Engineer: The target is small nuclear ribonucleoprotein Sm D3 from Giardia intestinalis, and the binder is a nanobody. Where do they meet?

Target sequence: MTITAPIQLLFEAIDMCVSVETRTGSIYEGKLVSVEPTLSVTISNCTITHPTGQKETAQTVMLRGSEVRFVSVPNALVDSPVLKQGNRKI

Starting nanobody: EVQLLESGGGEVQPGGSLRLSCAASGFTHDNIFSSWYRQAPGKQREWVSEINGEGNIFYAESVKGRFTISRDNAKNTLYLQMSSLRAEDTAVYYCAKHVVTGSGEVSFHWGQGTLVTVKP

The predicted pose of the binder on its target:
Amino acid sequence: MTITAPIQLLFEAIDMCVSVETRTGSIYEGKLVSVEPTLSVTISNCTITHPTGQKETAQTVMLRGSEVRFVSVPNALVDSPVLKQGNRKI
Amino acid sequence: EVQLLESGGGEVQPGGSLRLSCAASGFTHDNIFSSWYRQAPGKQREWVSEINGEGNIFYAESVKGRFTISRDNAKNTLYLQMSSLRAEDTAVYYCAKHVVTGSGEVSFHWGQGTLVTVKP
Repeated sequence: MTITAPIQLLFEAIDMCVSVETRTGSIYEGKLVSVEPTLSVTISNCTITHPTGQKETAQTVMLRGSEVRFVSVPNALVDSPVLKQGNRKI
Repeated sequence: EVQLLESGGGEVQPGGSLRLSCAASGFTHDNIFSSWYRQAPGKQREWVSEINGEGNIFYAESVKGRFTISRDNAKNTLYLQMSSLRAEDTAVYYCAKHVVTGSGEVSFHWGQGTLVTVKP
């Protein structure tokens, strides 16, 4: 299956701490456990901050790709050569 | 504020042609990956074609030689010229733009989709 470079960058962030903002404005912070080509992501040890400012925690959260607005990855990945190369099979 | 609007879908016979358009507005980033995806009924959304941030063009093997991606930067519009259409090309086609910022934010923007039906 061929995937676009921005999604490939998310695969490189597996086992790293990420921040995911959903379309409802909630922010999910934790360790990225898995990414699917459909952009569904699974986060462990997750702290959830809602738009109201309310916080909660969860051991594991799965977010469907349709709900994801953006993912913040560690800054070290912004220079990844994956962003300058063609698409990759997975 | 980011908006993507697809058009150009419709019904065609096998072997026919269609040109899809995607009008974009609200983008302020330099590193934009402009893509077409499609989703057939009961299937997962799949990548079709892309112009990456450096302007290089890529195609899925299933469409190489039949589909051509292009863009008109003056009109901020992405195109997909589809030729030699087959029944398996029937799907809702989505325009997508993905942005990777220098601060590590990866954002995903999708259009509403336009239906392409290839009738036997």

Analyst: Numbering sequentially along each chain, the site covers the target's N-terminal tail and first helix, a strand from R69 to V73, and the stretch that follows it. The nanobody's CDR3 pairs with that strand, while CDR1, CDR2 and the framework reach the rest. All structures and binding effects here are computational predictions, not measurements.

Engineer: Each step builds on the best design so far, the parent. How does E50D/G104R fare?

Analyst: It ranks far worse, with no reliable placement on the target. In the parent, E50 in CDR2 hydrogen-bonds to target T4, and G104 in CDR3 pairs its backbone with target V73. Aspartate may fall short or arginine may crowd the pairing, but this step cannot separate them.

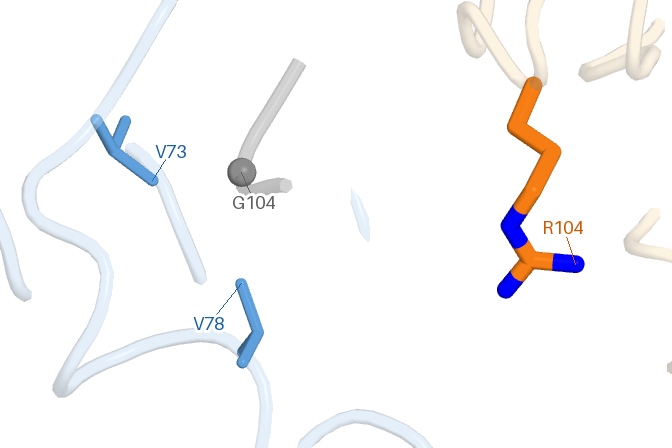
G104R overlaid on the parent's pose near target V73 and V78, with the old residue gray, the new one orange and the target blue. Each close-up shows one of several predicted models, with close polar atoms joined by dashes; the text follows the consensus of the predictions, so the two can differ.

Engineer: What about F33V in CDR1?

Analyst: Predicted affinity falls sharply. The phenylalanine rests against target A5, P6 and L83, bridging two helices. The variant's pose is uncertain, but valine is probably too small to span that nonpolar patch.

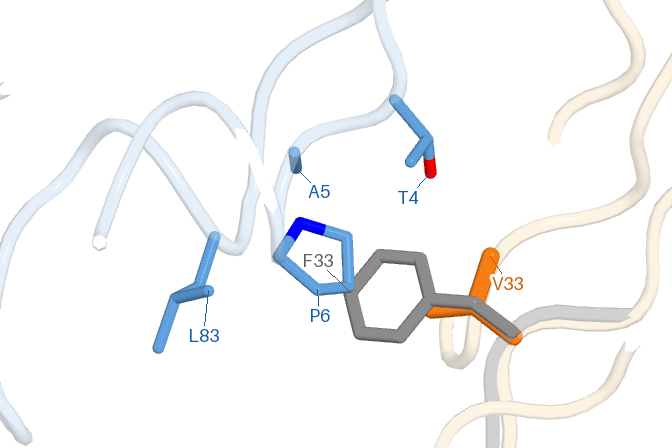
F33V overlaid on the parent's pose, with target T4, A5, P6 and L83.

Engineer: And V106Y in CDR3?

Analyst: It is predicted to bind worse. Valine lies against target L10 while its backbone hydrogen-bonds to that of target V71. Tyrosine gives no dependable pose, perhaps because its ring cannot fit between helix and strand.

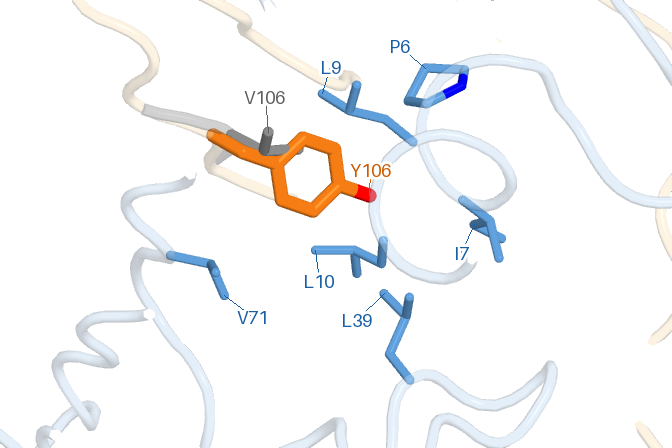
V106Y among target P6, L9, L10 and V71.

Engineer: What does F58H do in CDR2?

Analyst: It is predicted to diminish binding. Phenylalanine covers target G86, where the lack of a side chain leaves the backbone accessible. The more polar histidine may cover it less well, though its placement is unresolved.

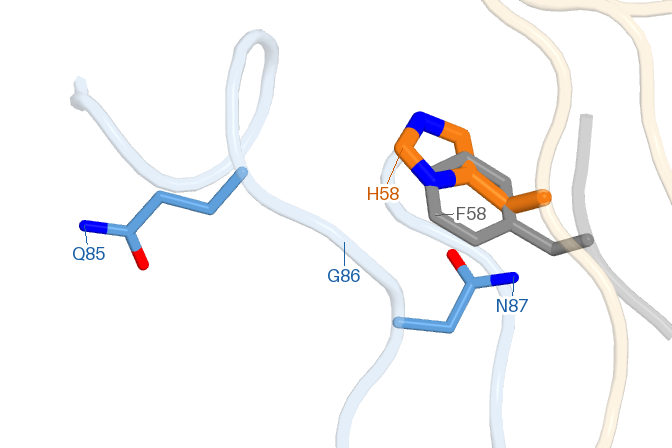
F58H beside target Q85, G86 and N87.

Engineer: How about E105R in CDR3?

Analyst: This ranks better and becomes the parent. Both side chains lean on target F70, but arginine's positive charge may suit an aromatic face better. Binder E50, S107 and F108 gain packing with target T4, F70 and V71, respectively. Meanwhile, binder V106 loses touch with target L10, and F108 loses a backbone hydrogen bond to target R23.

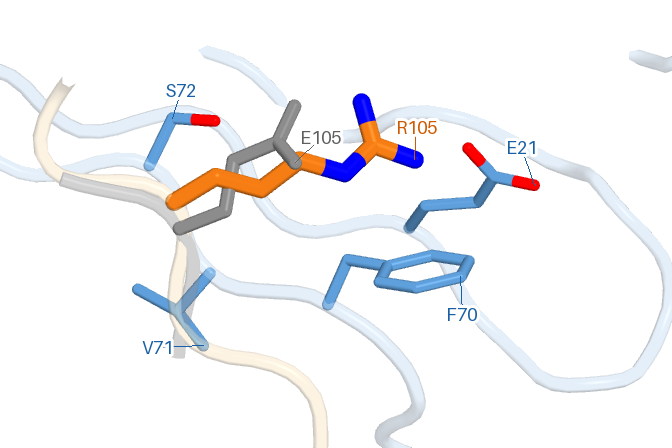
E105R with target E21, F70, V71 and S72.

Engineer: With R105 in place, what comes of V106H?

Analyst: It is expected to be a much weaker binder. Valine pairs its backbone with target V71, whereas the variant cannot be placed with confidence. The surroundings are hydrophobic, so a ring with polar nitrogens is plausibly a poor match in both shape and chemistry.

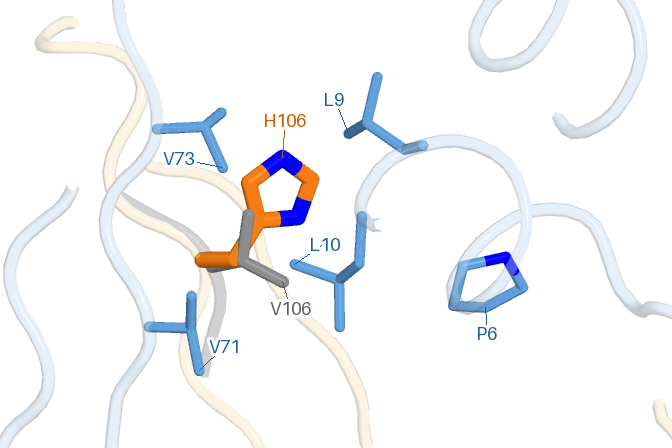
V106H among target P6, L9, L10, V71 and V73.

Engineer: And E54R in CDR2?

Analyst: Predicted affinity falls. Arginine still touches target K84, as glutamate does, but binder F33 loses its contact with target L83. Bringing two positive charges together is a likely cost.

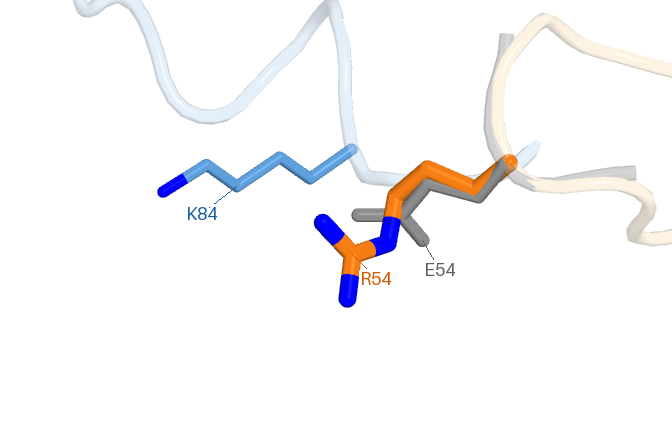
E54R next to target K84.

Engineer: What about E54Y?

Analyst: It ranks about level, so the parent keeps E54. Tyrosine retains the contact with target K84 and adds target L83. This suggests that a negative charge is optional here, with extra packing perhaps offsetting the lost attraction.

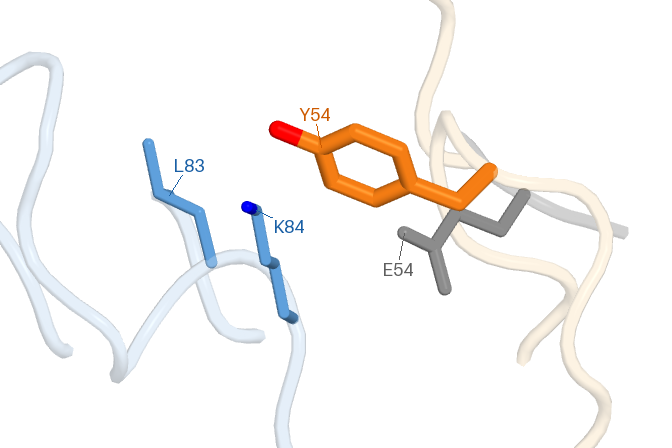
E54Y beside target L83 and K84.

Engineer: How does V106I compare?

Analyst: It is predicted to boost binding and is carried forward. Isoleucine keeps the backbone bond to target V71 and reaches target V73. In the binder's framework, Y37 now meets target T4 and hydrogen-bonds to its backbone, while W47 picks up target I3. One extra aliphatic carbon seems to fill space that the tyrosine and histidine rings fit poorly.

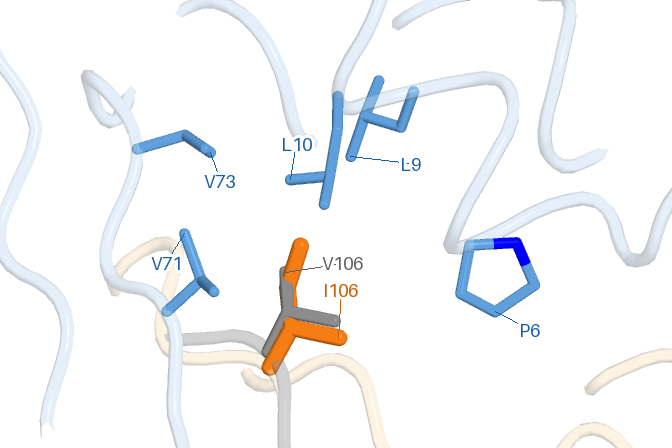
V106I with target P6, L9, L10, V71 and V73.

Engineer: What happens with H98V, at the base of CDR3?

Analyst: It ranks far worse. Histidine sits against target T4 and P6, where the tail enters the first helix. No trustworthy pose emerges for valine, whose short, branched side chain may fail to reach both.

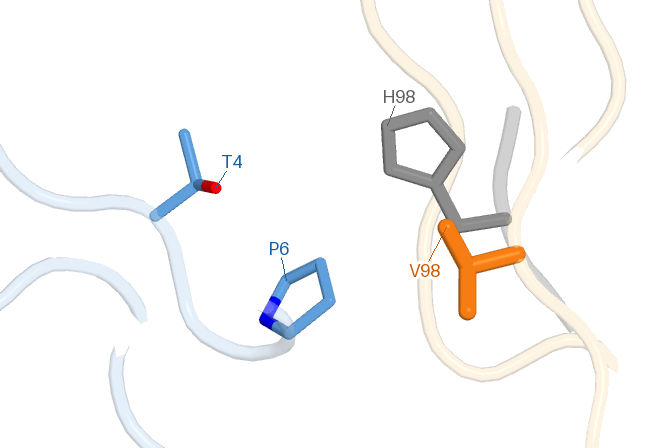
H98V near target T4 and P6.

Engineer: And G104E?

Analyst: Predicted affinity drops steeply. Glycine makes a backbone hydrogen bond with target V73, and with glutamate the binding geometry becomes uncertain. The loop may need glycine's flexibility, or there may be no room for a side chain.

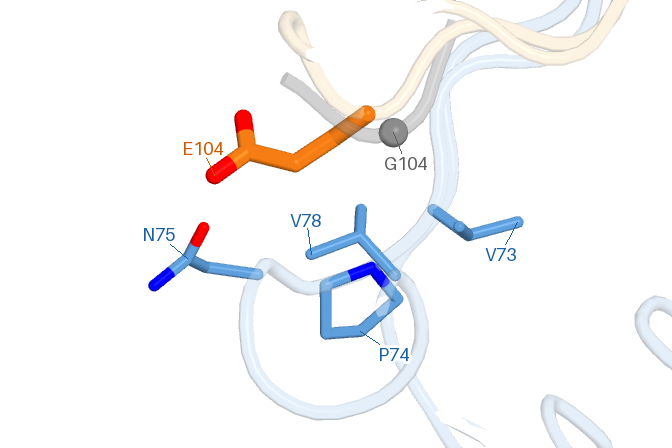
G104E with target V73, P74, N75 and V78.

Engineer: What about T101E, also in CDR3?

Analyst: It is expected to be a stronger binder, and E101 joins the parent. Threonine and glutamate both only graze target V78, so the contacts do not explain the gain.

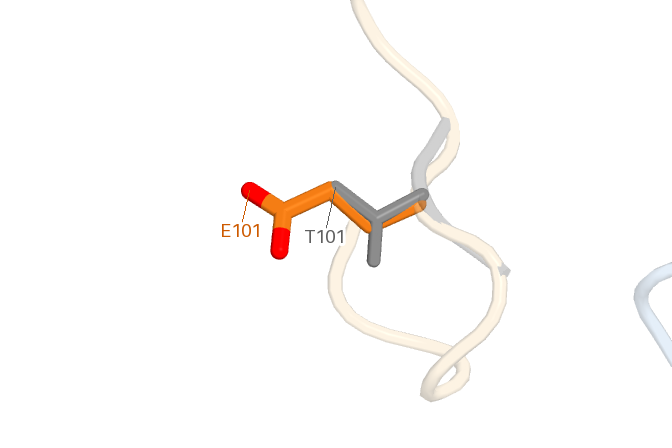
T101E, with no target residue near enough to draw.

Engineer: How does G104Y do on that parent?

Analyst: It is predicted to bind far worse. Glycine's pairing with target V73 gives way to a complex with no reliable pose. Since acidic and aromatic replacements both fare badly, the likely problem is losing glycine itself.

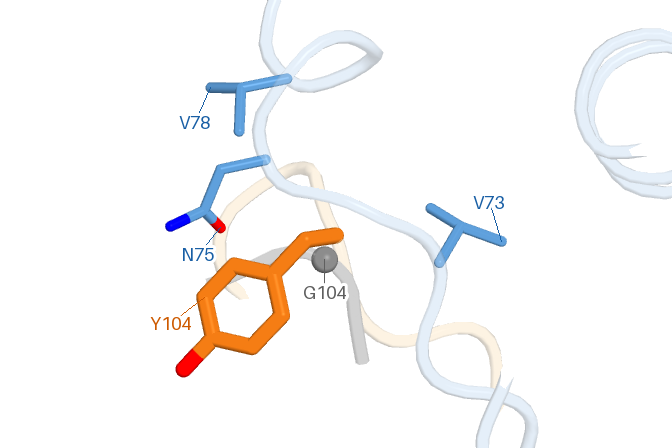
G104Y with target V73, N75 and V78.

Engineer: And next door, S103N?

Analyst: Predicted binding is essentially unchanged, and S103 stays. Either residue just brushes target V73 and N75. Binder G102 loses its backbone hydrogen bond to target N75, apparently at little cost.

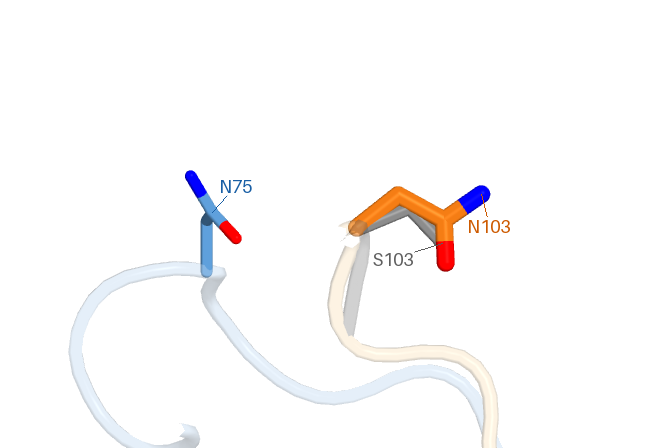
S103N near target N75.

Engineer: What does the pair F58Q/R105S give?

Analyst: It ranks far below the parent. Binder position 58 trades target Q85 and G86 for N87, and serine only skims target F70, where arginine lies snugly. Binder Y37 loses its hold on target T4, and W47 on target I3, although I106 gains target L9. Both substitutions remove broad, flat groups and may reduce coverage, but neither can be blamed alone.

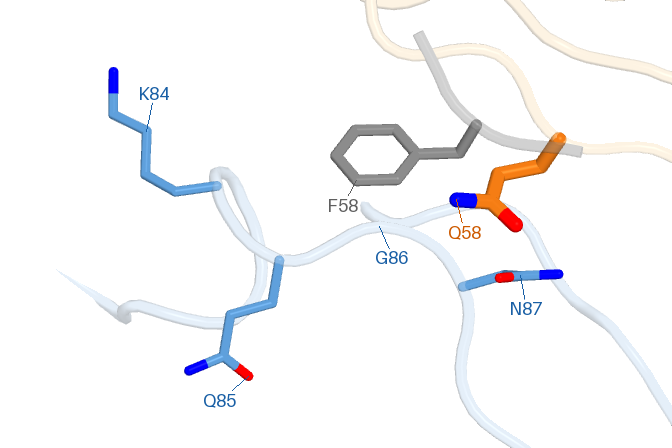
F58Q beside target K84, Q85, G86 and N87.

Engineer: And G53P/G102R, in CDR2 and CDR3?

Analyst: Predicted affinity rises, and both enter the parent. Binder position 53 has no consistent target contact before or after. At 102, glycine's backbone hydrogen bond to target N75 gives way to glancing contact with target N75 and V78. Proline might stiffen CDR2, but the contacts neither explain the gain nor show which substitution supplies it.

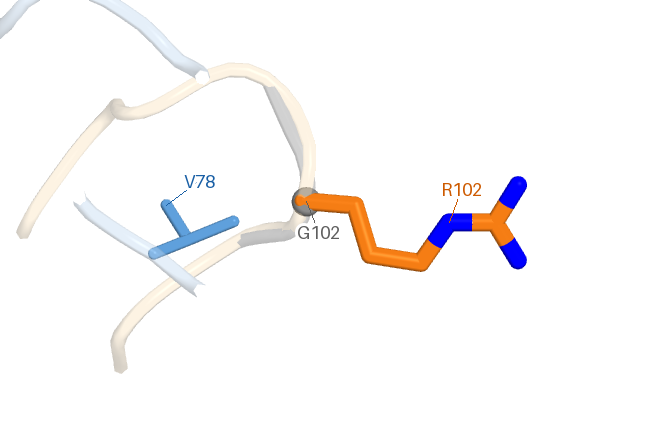
G102R near target V78.

Engineer: What about I106Y?

Analyst: It is predicted to diminish binding greatly. Isoleucine supplies the backbone bond to target V71 and packing against target V73, while the variant has no well-defined pose. As with V106Y, the ring probably crowds the strand pairing.

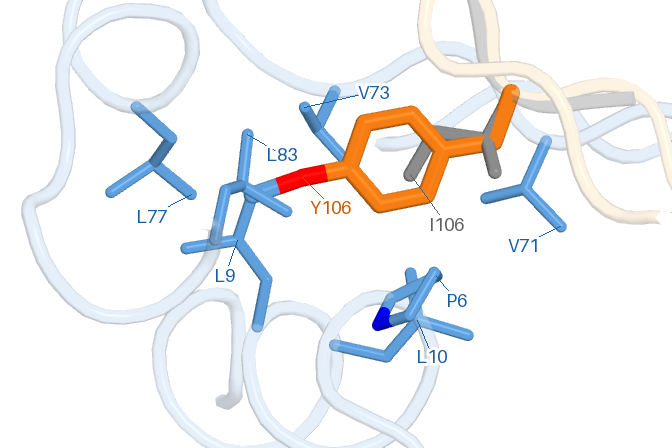
I106Y among target P6, L9, L10, V71 and V73.

Engineer: How does F33I fare?

Analyst: It ranks worse. Of target A5, P6 and L83, isoleucine keeps only P6, and binder Y37 loses its hydrogen bond to target T4. Taken with F33V, this suggests that the position needs the ring's reach as well as its hydrophobicity.

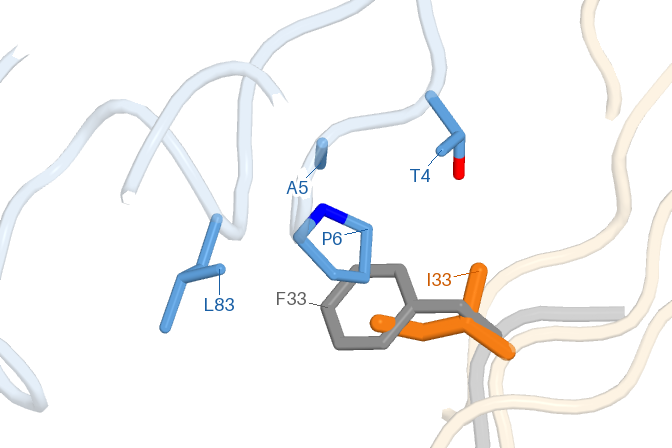
F33I with target T4, A5, P6 and L83.

Engineer: And F108I in CDR3?

Analyst: It is expected to be a far weaker binder. Isoleucine preserves the backbone pairing with target R69 and adds a backbone hydrogen bond to target R23, but gives up the ring's contacts with target L39, V68 and V71. Binder Y37 also lets go of target T4, and W47 of target I3. Backbone bonds apparently cannot make up for leaving that hydrophobic patch uncovered.

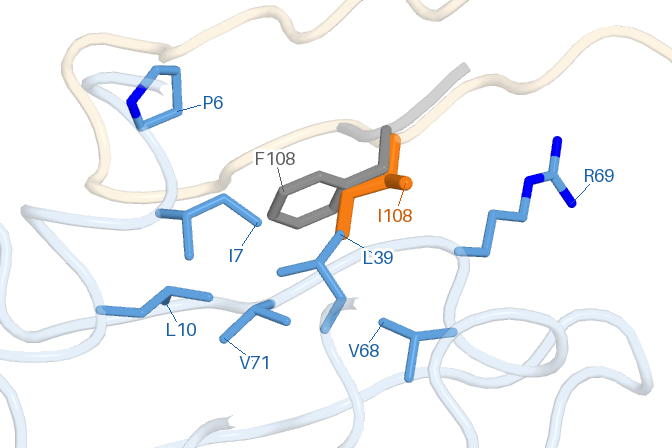
F108I among target L39, V68, R69 and V71.

Engineer: Which design ranks best overall?

Analyst: The one carrying G53P/T101E/G102R/E105R/V106I. It ranks far better than the start, and its interface is predicted with confidence.

Final nanobody: EVQLLESGGGEVQPGGSLRLSCAASGFTHDNIFSSWYRQAPGKQREWVSEINPEGNIFYAESVKGRFTISRDNAKNTLYLQMSSLRAEDTAVYYCAKHVVERSGRISFHWGQGTLVTVKP

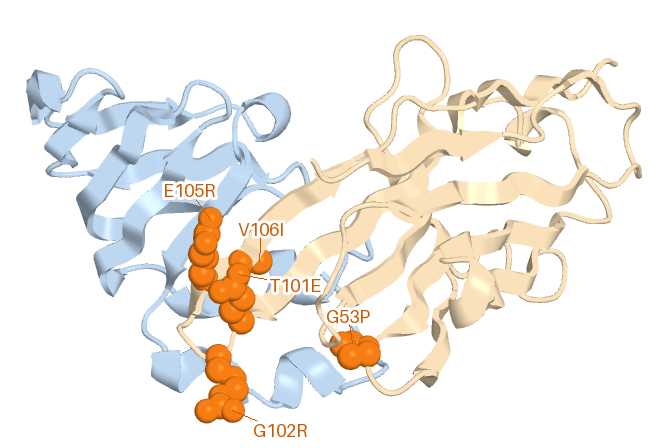
The final complex, with the target pale blue, the binder pale orange and side chains that differ from the start as orange spheres.

Engineer: So what does this target want from a binder?

Analyst: The predictions favor a CDR3 that extends the target's sheet, with binder positions 104, 106 and 108 pairing with target V73, V71 and R69. They prefer glycine at 104, arginine over glutamate at 105, isoleucine at 106 and phenylalanine at 108. Around that strand, they favor the binder's rings: F33 across target A5, P6 and L83, H98 against target T4 and P6, and F58 over target Q85 and G86. Binder Y37, W47 and E50 hold the target's tail in the model, though none is varied alone.

They disfavor large side chains at binder position 104, rings at 106, smaller branched residues at 33, 98 and 108, and arginine at 54, where the final design's glutamate forms a salt bridge with target K84. Binder positions 53 and 101 to 103 have little side-chain contact with the target and appear to leave more room for variation.